The target is a PaaI family thioesterase from Paraburkholderia.

Target sequence: MTPELLSSRLMAPANDASSGVPDGYTLFEHGGPYFRALGPLYTRPATAGGLIVAVRVKAAHTNPLGIAHGGMLLTLADGTLGIYLSQAPHAQRGAHVTVTTTLNSEFLSAAHVGDWLEAHARVRRNGRRIVFAECTLRVGEREVLHTSGTFLPIDR

Starting minibinder: GSSSVEIKDNKVTYLYSGEDEEGNELDVNVILYPEDGKLDDKEAISKALNQLKEIFKEYEKTKSLALLVEAYIKAQKDNKDYFNIDIFIFVYEN

Computed backbone of the complex, before any changes:
Amino acid sequence: MTPELLSSRLMAPANDASSGVPDGYTLFEHGGPYFRALGPLYTRPATAGGLIVAVRVKAAHTNPLGIAHGGMLLTLADGTLGIYLSQAPHAQRGAHVTVTTTLNSEFLSAAHVGDWLEAHARVRRNGRRIVFAECTLRVGEREVLHTSGTFLPIDR
Amino acid sequence: GSSSVEIKDNKVTYLYSGEDEEGNELDVNVILYPEDGKLDDKEAISKALNQLKEIFKEYEKTKSLALLVEAYIKAQKDNKDYFNIDIFIFVYEN
């Protein structure tokens, strides 16, 4: 059992239901209206690098079976990756636009209403022609979705 | 490492480029945007930028991302009346 999983569970059961936001998180206000409609979204600093965006799963996120909709999970993963890569120095400074060339996802487990769902994006490799990045969605230590992709910087 | 500052689009961007403790390329993007919708308090901006400059000077000595994040969280709290502050950390492995 990992410290993060244990810490998340202990915080959640002891929470004051008024906020339901674990310690260390602040409001995440990046992204366009489509991405932010998943919200409210939250973030905490990633000490190993990367970007962490989290959401409390609510009824509006669910499919007819009552679990988090696959499209909602994909939106969270793709949006977190896009926002993260848009903040890279070369994207900020240069005449480059980074476009998705591949995106592969594995649906590993369900997320349920009330879960604190975290998206963990990171750059795997900054190649000469292609950026490799991934995003893992998890509830505590349980993996919900893994998404990996390749992204092409193109000159403007 | 090196740093640069850009003030544009109602925000301040502080970009640090250097290496992590293992020698991987490291970029850190810290973004300050105004709590009240306006970026017009020059003294608040200068104070925040000086604090960030000292944070990255200390990072150059320690190479500790954990200590960097601790100092960032303190900076976030110290400046909460003037700015919302975000951090993005890029470690380029391989």
């Amino acid at each position: 059992m990992t410290p993060e999983l244990l810490s998340s569970r202990l915080m959640a059961p002891a929470n004051d239901a008024s906020s339901g936001v674990p310690d260390g998180y602040t409001l995440f206000e990046h992204g366009g209206p489509y991405f932010r409609a998943l919200g409210p979204l939250y973030t905490r600093p990633a000490t190993a690098g990367g970007l962490i965006v989290a959401v409390r799963v609510k009824a509006a996120h669910t499919n007819p079976l009552g679990i988090a909709h696959g499209g909602m999970l994909l939106t969270l993963a793709d949006g977190t990756l896009g926002i993260y890569l848009s903040q890279a120095p070369h994207a900020q400074r240069g005449a480059h636009v980074t476009v998705t060339t591949t995106l592969n996802s594995e649906f590993l487990s369900a997320a349920h209403v009330g879960d604190w769902l975290e998206a963990h994006a990171r750059v795997r490799r900054n190649g000469r022609r292609i950026v490799f990045a991934e995003c893992t969605l998890r509830v505590g230590e349980r993996e919900v979705l893994h998404t990996s992709g390749t992204f092409l910087p193109i000159d403007r | 490492g090196s740093s640069s500052v850009e003030i544009k689009d109602n925000k301040v961007t502080y970009l640090y480029s250097g290496e992590d403790e293992e020698g991987n390329e490291l970029d850190v993007n810290v973004i300050l945007y105004p709590e009240d919708g306006k970026l017009d308090d020059k003294e608040a901006i200068s104070k925040a930028l000086n604090q960030l400059k000292e944070i990255f000077k200390e990072y150059e000595k320690t190479k500790s991302l954990a200590l960097l994040v601790e100092a960032y969280i303190k900076a976030q709290k110290d400046n909460k009346d003037y700015f919302n502050i975000d951090i993005f950390i890029f470690v380029y492995e391989n």

All structures and binding changes described here are a model's predictions, not measurements.

Step 1 makes I87Y, I89L and Y92H in the binder's fourth strand, and is predicted to be severely damaging. Originally, I87 rests on target P45, I89 on target G49, and Y92 on target V123 and N126, while the I89 backbone hydrogen-bonds to target G50 and Y84. The variant cannot be placed reliably, so the harm cannot be traced to one contact. The starting design remains the current lead.

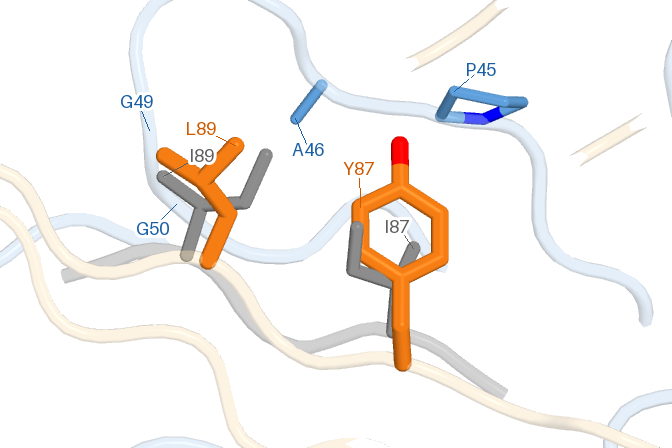
I89L and I87Y near target P45 and G49, with old side chains gray, new ones orange and target residues blue. Each close-up shows one of several predicted models, with close polar atoms joined by dashes; a bond that most other predictions lack is treated as absent in the text.

Step 2, with F90W, V91F and E93D, is predicted to impair binding greatly. Binder F90 lies against target Y84, Q87 and A88, V91 grazes the target, and loop residue E93 forms a salt bridge with target R122. Two enlarged neighbors may crowd the strand, though no dependable complex emerges to show this.

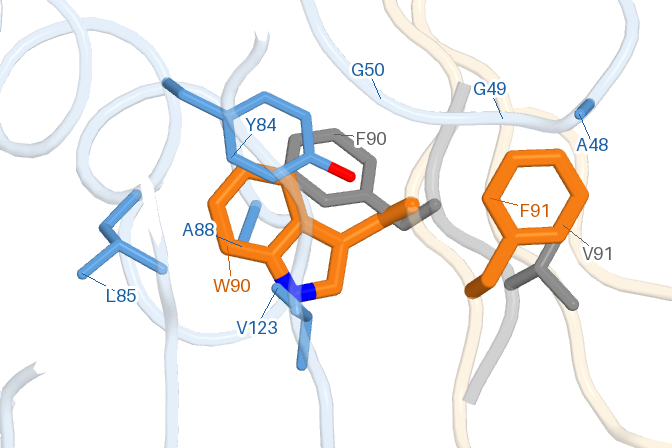
F90W and V91F on the earlier pose, near target G49, Y84 and A88.

In step 3, N29S, Q76R and Y92E are predicted to be highly damaging. N29, in the binder's third strand, hydrogen-bonds to target Q87, and Q76, in its second helix, brushes target T26. Serine may be too short for those bonds, and glutamate lacks tyrosine's broad packing face, but the variant's placement is uncertain.

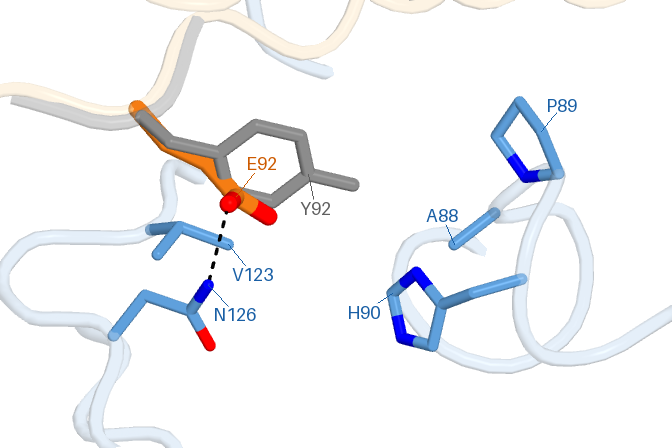
Y92E near target V123 and N126.

Step 4 combines S3E, F90N and V91Y, which are predicted to impair binding sharply. No clear binding mode remains. Binder S3 has no steady target contact, so the likelier causes are loss of the ring against target Y84 or added bulk at binder position 91.

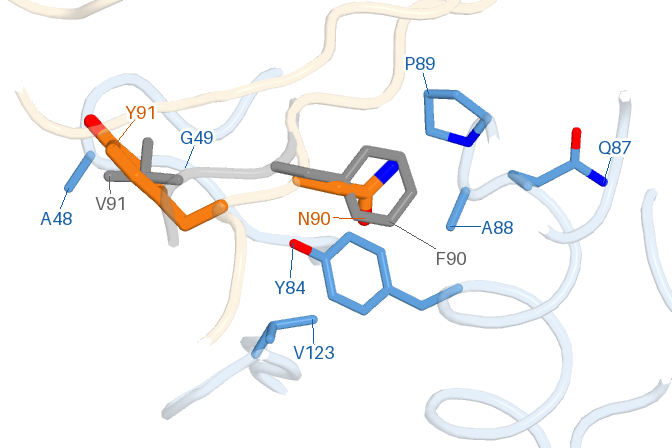
F90N and V91Y on the earlier pose, near target G49, Y84 and Q87.

Step 5 introduces D27L, I31V and E93Q, and is predicted to be tolerated, with no clear gain. Binder L27 meets target P89 as the aspartate does, and position 31 stays peripheral. Binder Q93 gives up the salt bridge to target R122, while F90 gains contact with target P89. The bridge appears dispensable or compensated here. The mutations are not kept.

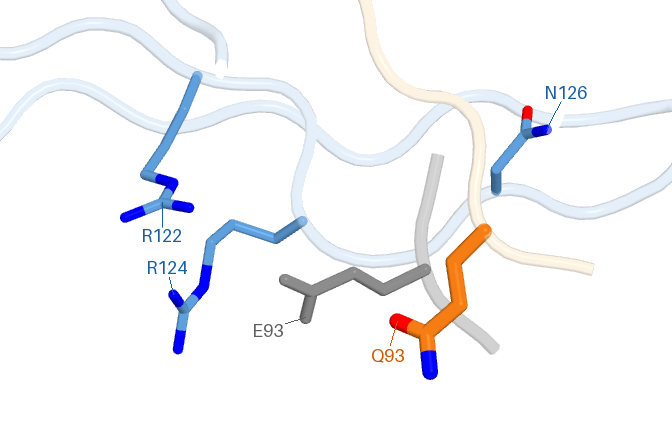
E93Q near target R122, R124 and N126.

In step 6, E22D, L65P and D86Q are predicted to impair binding. Binder loop position 22 stays off the interface. Proline loses most of the leucine's contact with target T47 and may disturb the second helix, while glutamine in the fourth strand drops the aspartate's hydrogen bond to target H30. Either loss could matter.

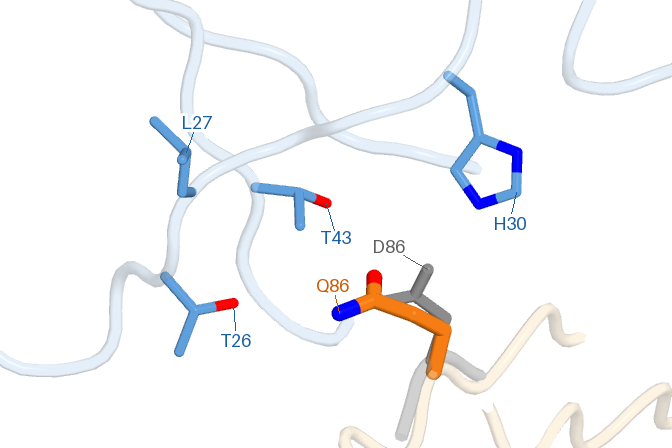
D86Q near target L27 and H30.

Step 7 makes S17G, I89V and Y92V, a set predicted to be very damaging. The model finds no convincing complex. The valines offer less surface toward target G49 and V123, and glycine, although at a position without steady target contact, may loosen the binder's second strand.

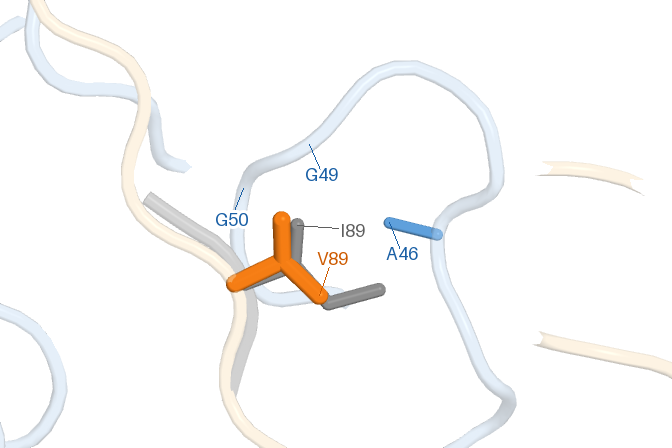
I89V on the earlier pose, near target G49 and G50.

Step 8, with D27H, E35R and N84Q, is predicted to improve binding. Binder H27 keeps the third strand's contact with target P89, and a ring may suit proline better than a carboxylate does. The longer Q84, in the fourth strand, just reaches target L27 and E29. Binder loop residue R35 has no steady partner, and V69 loses its contact with target T47. These modest shifts do not clearly explain the gain. The variant becomes the current lead.

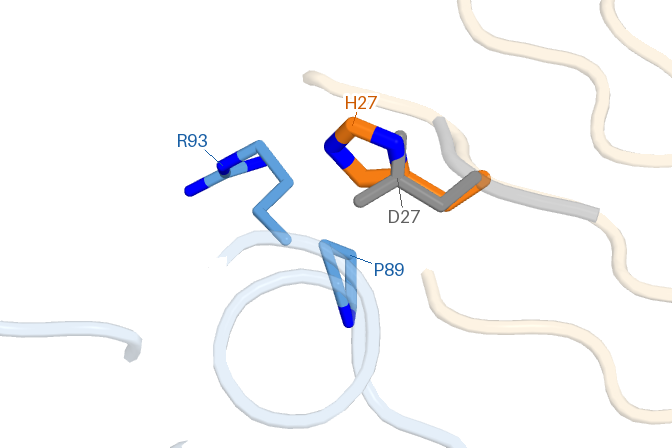
D27H near target P89 and R93.

In step 9, L15I, Q76M and D86L are predicted to be damaging. Binder I15 skims target Q92, M76 settles on target T26, and L86 trades the hydrogen bond to target H30 for packing against F28 and H30. Binder F88 meanwhile loses touch with that histidine. The losses may outweigh the new packing, but no single mutation can be blamed.

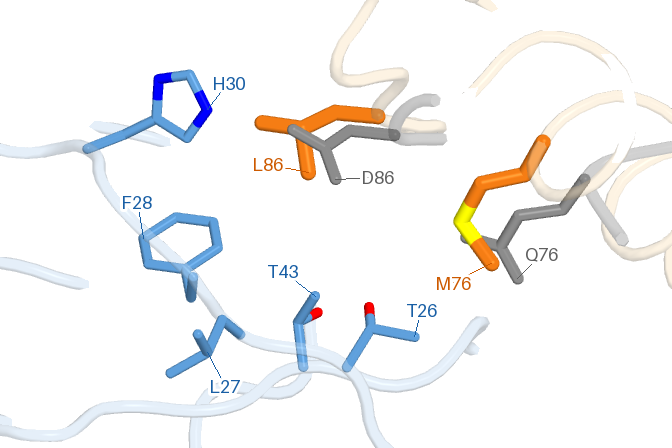
D86L and Q76M near target T26, F28 and H30.

Step 10 brings L15K, I87V and V91I, and is predicted to impair binding severely. It puts a charge in the binder's second strand, trims the side chain on target P45 and enlarges the one beside target A48 and G49. With no trustworthy placement, the cause is unresolved.

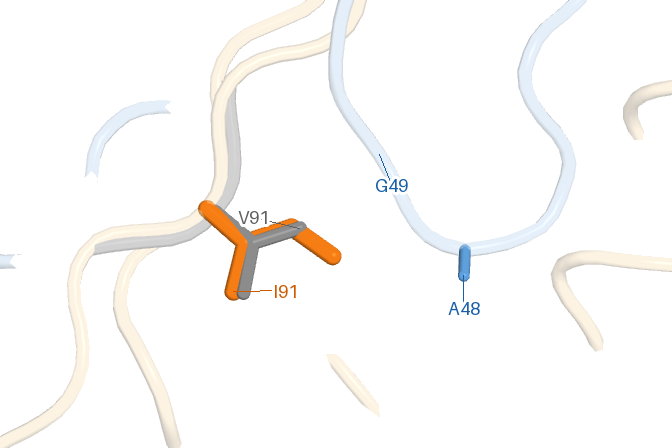
V91I on the earlier pose, near target A48 and G49.

Step 11 makes Y72R, D86N and F88H, which are predicted to be highly damaging. In the current lead, helix residue Y72 lies on target P45, D86 bonds to target H30, and F88 contacts target H30, L51 and Q87. More polar replacements for the two rings probably suit proline and leucine poorly, though the new contacts cannot be established.

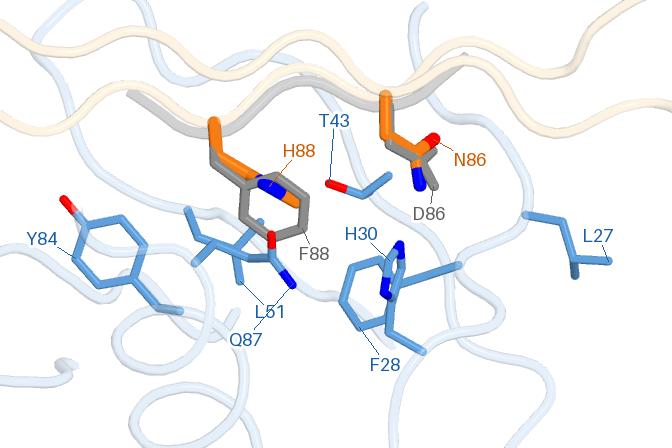
F88H and D86N on the earlier pose, near target H30, L51 and Q87.

In step 12, I89T, F90N and Y92F are predicted to impair binding greatly. The binder has no well-defined position. Its residue 92 loses only a hydroxyl, whereas 89 and 90 turn smaller and polar, plausibly weakening the packing on target G49 and Y84.

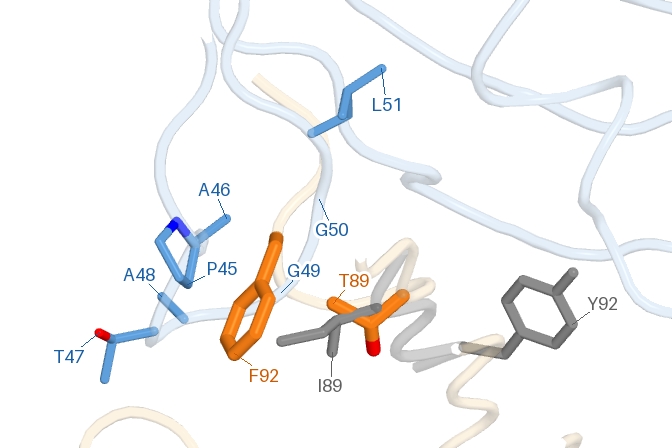
Y92F and I89T on the earlier pose, with target P45 through L51.

Step 13 combines Y82K, D86L and I87V, and is predicted to be advantageous. Binder L86 exchanges the bond to target H30 for nonpolar contact with F28, V87 still rests on target P45, and helix residue K82 has no steady target contact. Nearby, binder Q84 gains a hydrogen bond to target T26, V69 regains target T47, I73 shifts from target P45 to G24, and F88 leaves target H30.

D86L and I87V also occur in the unfavorable steps 9 and 10, respectively, so a poor combination does not rule out each of its members. All three mutations pass into the current lead.

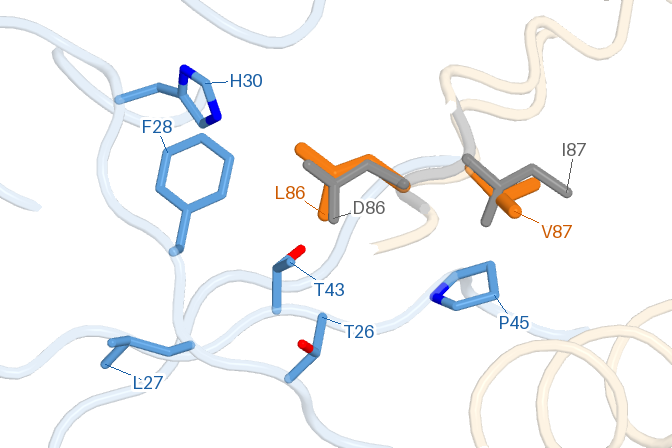
D86L and I87V near target F28, H30 and P45.

Step 14, with I31R, A66L and F88R, is predicted to be severely damaging. Binder I31 and A66 only graze the target, but F88 sits against target L51, Y84 and Q87. Burying arginine in this largely nonpolar patch is a likely cost, although the modelled complex is too uncertain to confirm it.

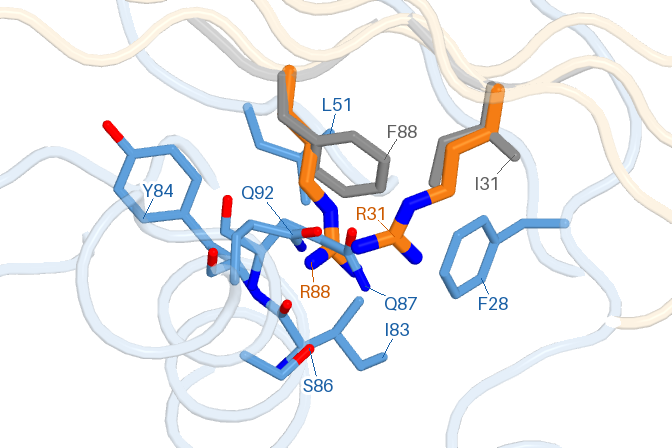
F88R and I31R on the earlier pose, near target L51, Y84 and Q87.

In step 15, H27E, Q76K and V91N are predicted to impair binding sharply. The binder adopts a different pose, in which E27 leaves target P89 and N91 loses the valine's light contacts. Binder K76 bonds to the backbone of target A88, but this bond belongs to a rearranged interface and evidently does not compensate.

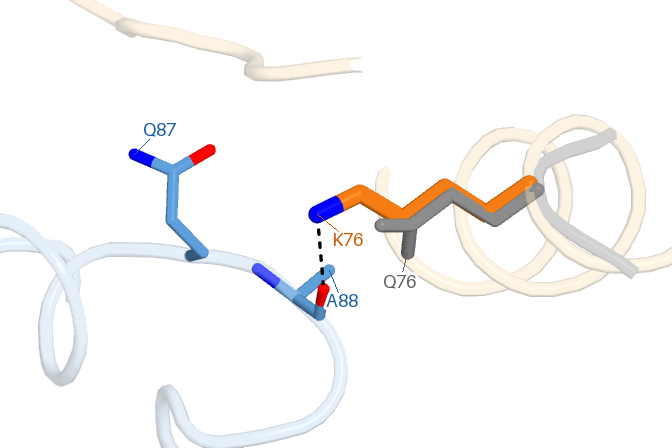
Q76K near target Q87 and A88, with the old binder laid onto the new pose.

Step 16 makes Q84N, V87I and V91Y, and is predicted to be very damaging. Binder N84 keeps a bond to the target L27 backbone but swaps target T26 for E29. Binder I87 stays on target P45, where I73 gains contact and I89 loses it, and Y91 scarcely meets the target despite its size. Binder Y33 and L65 also gain contacts, so the interface does not readily explain so large a decline.

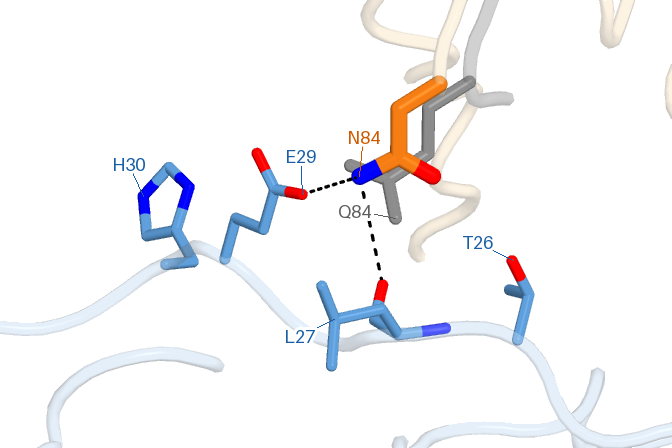
Q84N near target T26, L27 and E29.

In step 17, R35M, I89A and E93R are predicted to impair binding greatly. The variant has no reliable placement. Alanine removes most of the side chain that covers target P45 and G49. Both binder loop positions are peripheral, although R93 could be repelled by target R122.

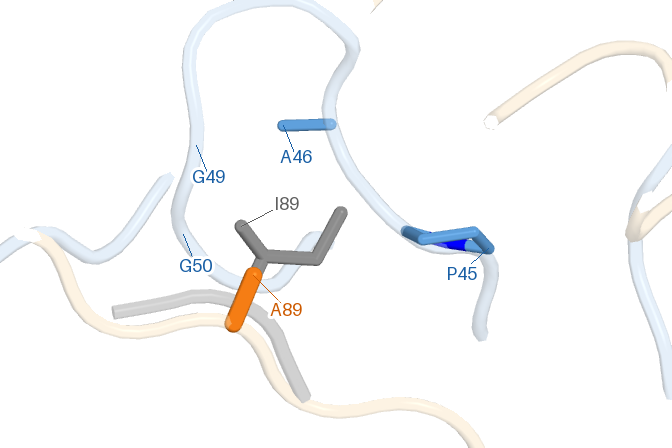
I89A on the earlier pose, near target P45 and G49.

The best design overall comes from step 13. It carries D27H, E35R, Y82K, N84Q, D86L and I87V, and is predicted to bind far better than the start, with a confidently modelled interface.

Final sequence: GSSSVEIKDNKVTYLYSGEDEEGNELHVNVILYPRDGKLDDKEAISKALNQLKEIFKEYEKTKSLALLVEAYIKAQKDNKDKFQILVFIFVYEN

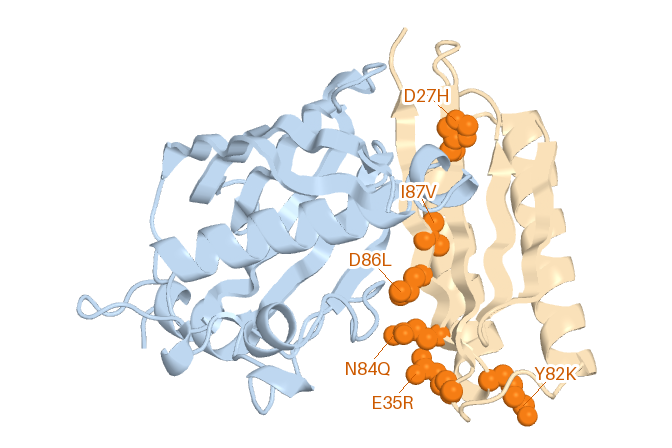
The final complex, with the target pale blue, the binder pale orange and side chains that differ from the start as orange spheres.

The predictions favor a binder whose fourth strand carries the interface: I89 on target P45 and G49, with its backbone bonded to G50; F88 and F90 around target Y84 and Q87; and Y92 on target V123 and N126. Earlier in that strand, the favored combination has a hydrogen-bonding glutamine at 84 for target T26 and L27, leucine at 86 for target F28, and compact valine at 87 for target P45. Support comes from binder H27 on target P89, the N29 amide on target Q87, Y33 on target H30, and the nonpolar helix residues V69 and I73.

The predictions disfavor polar or charged replacements for binder F88 and F90, and shortening I89. Indeed, every variant altered anywhere from 88 to 92 fares much worse, even at the lightly engaged V91, so that stretch is best left intact. Because the mutations always come in groups, these preferences rest on combinations rather than on isolated effects.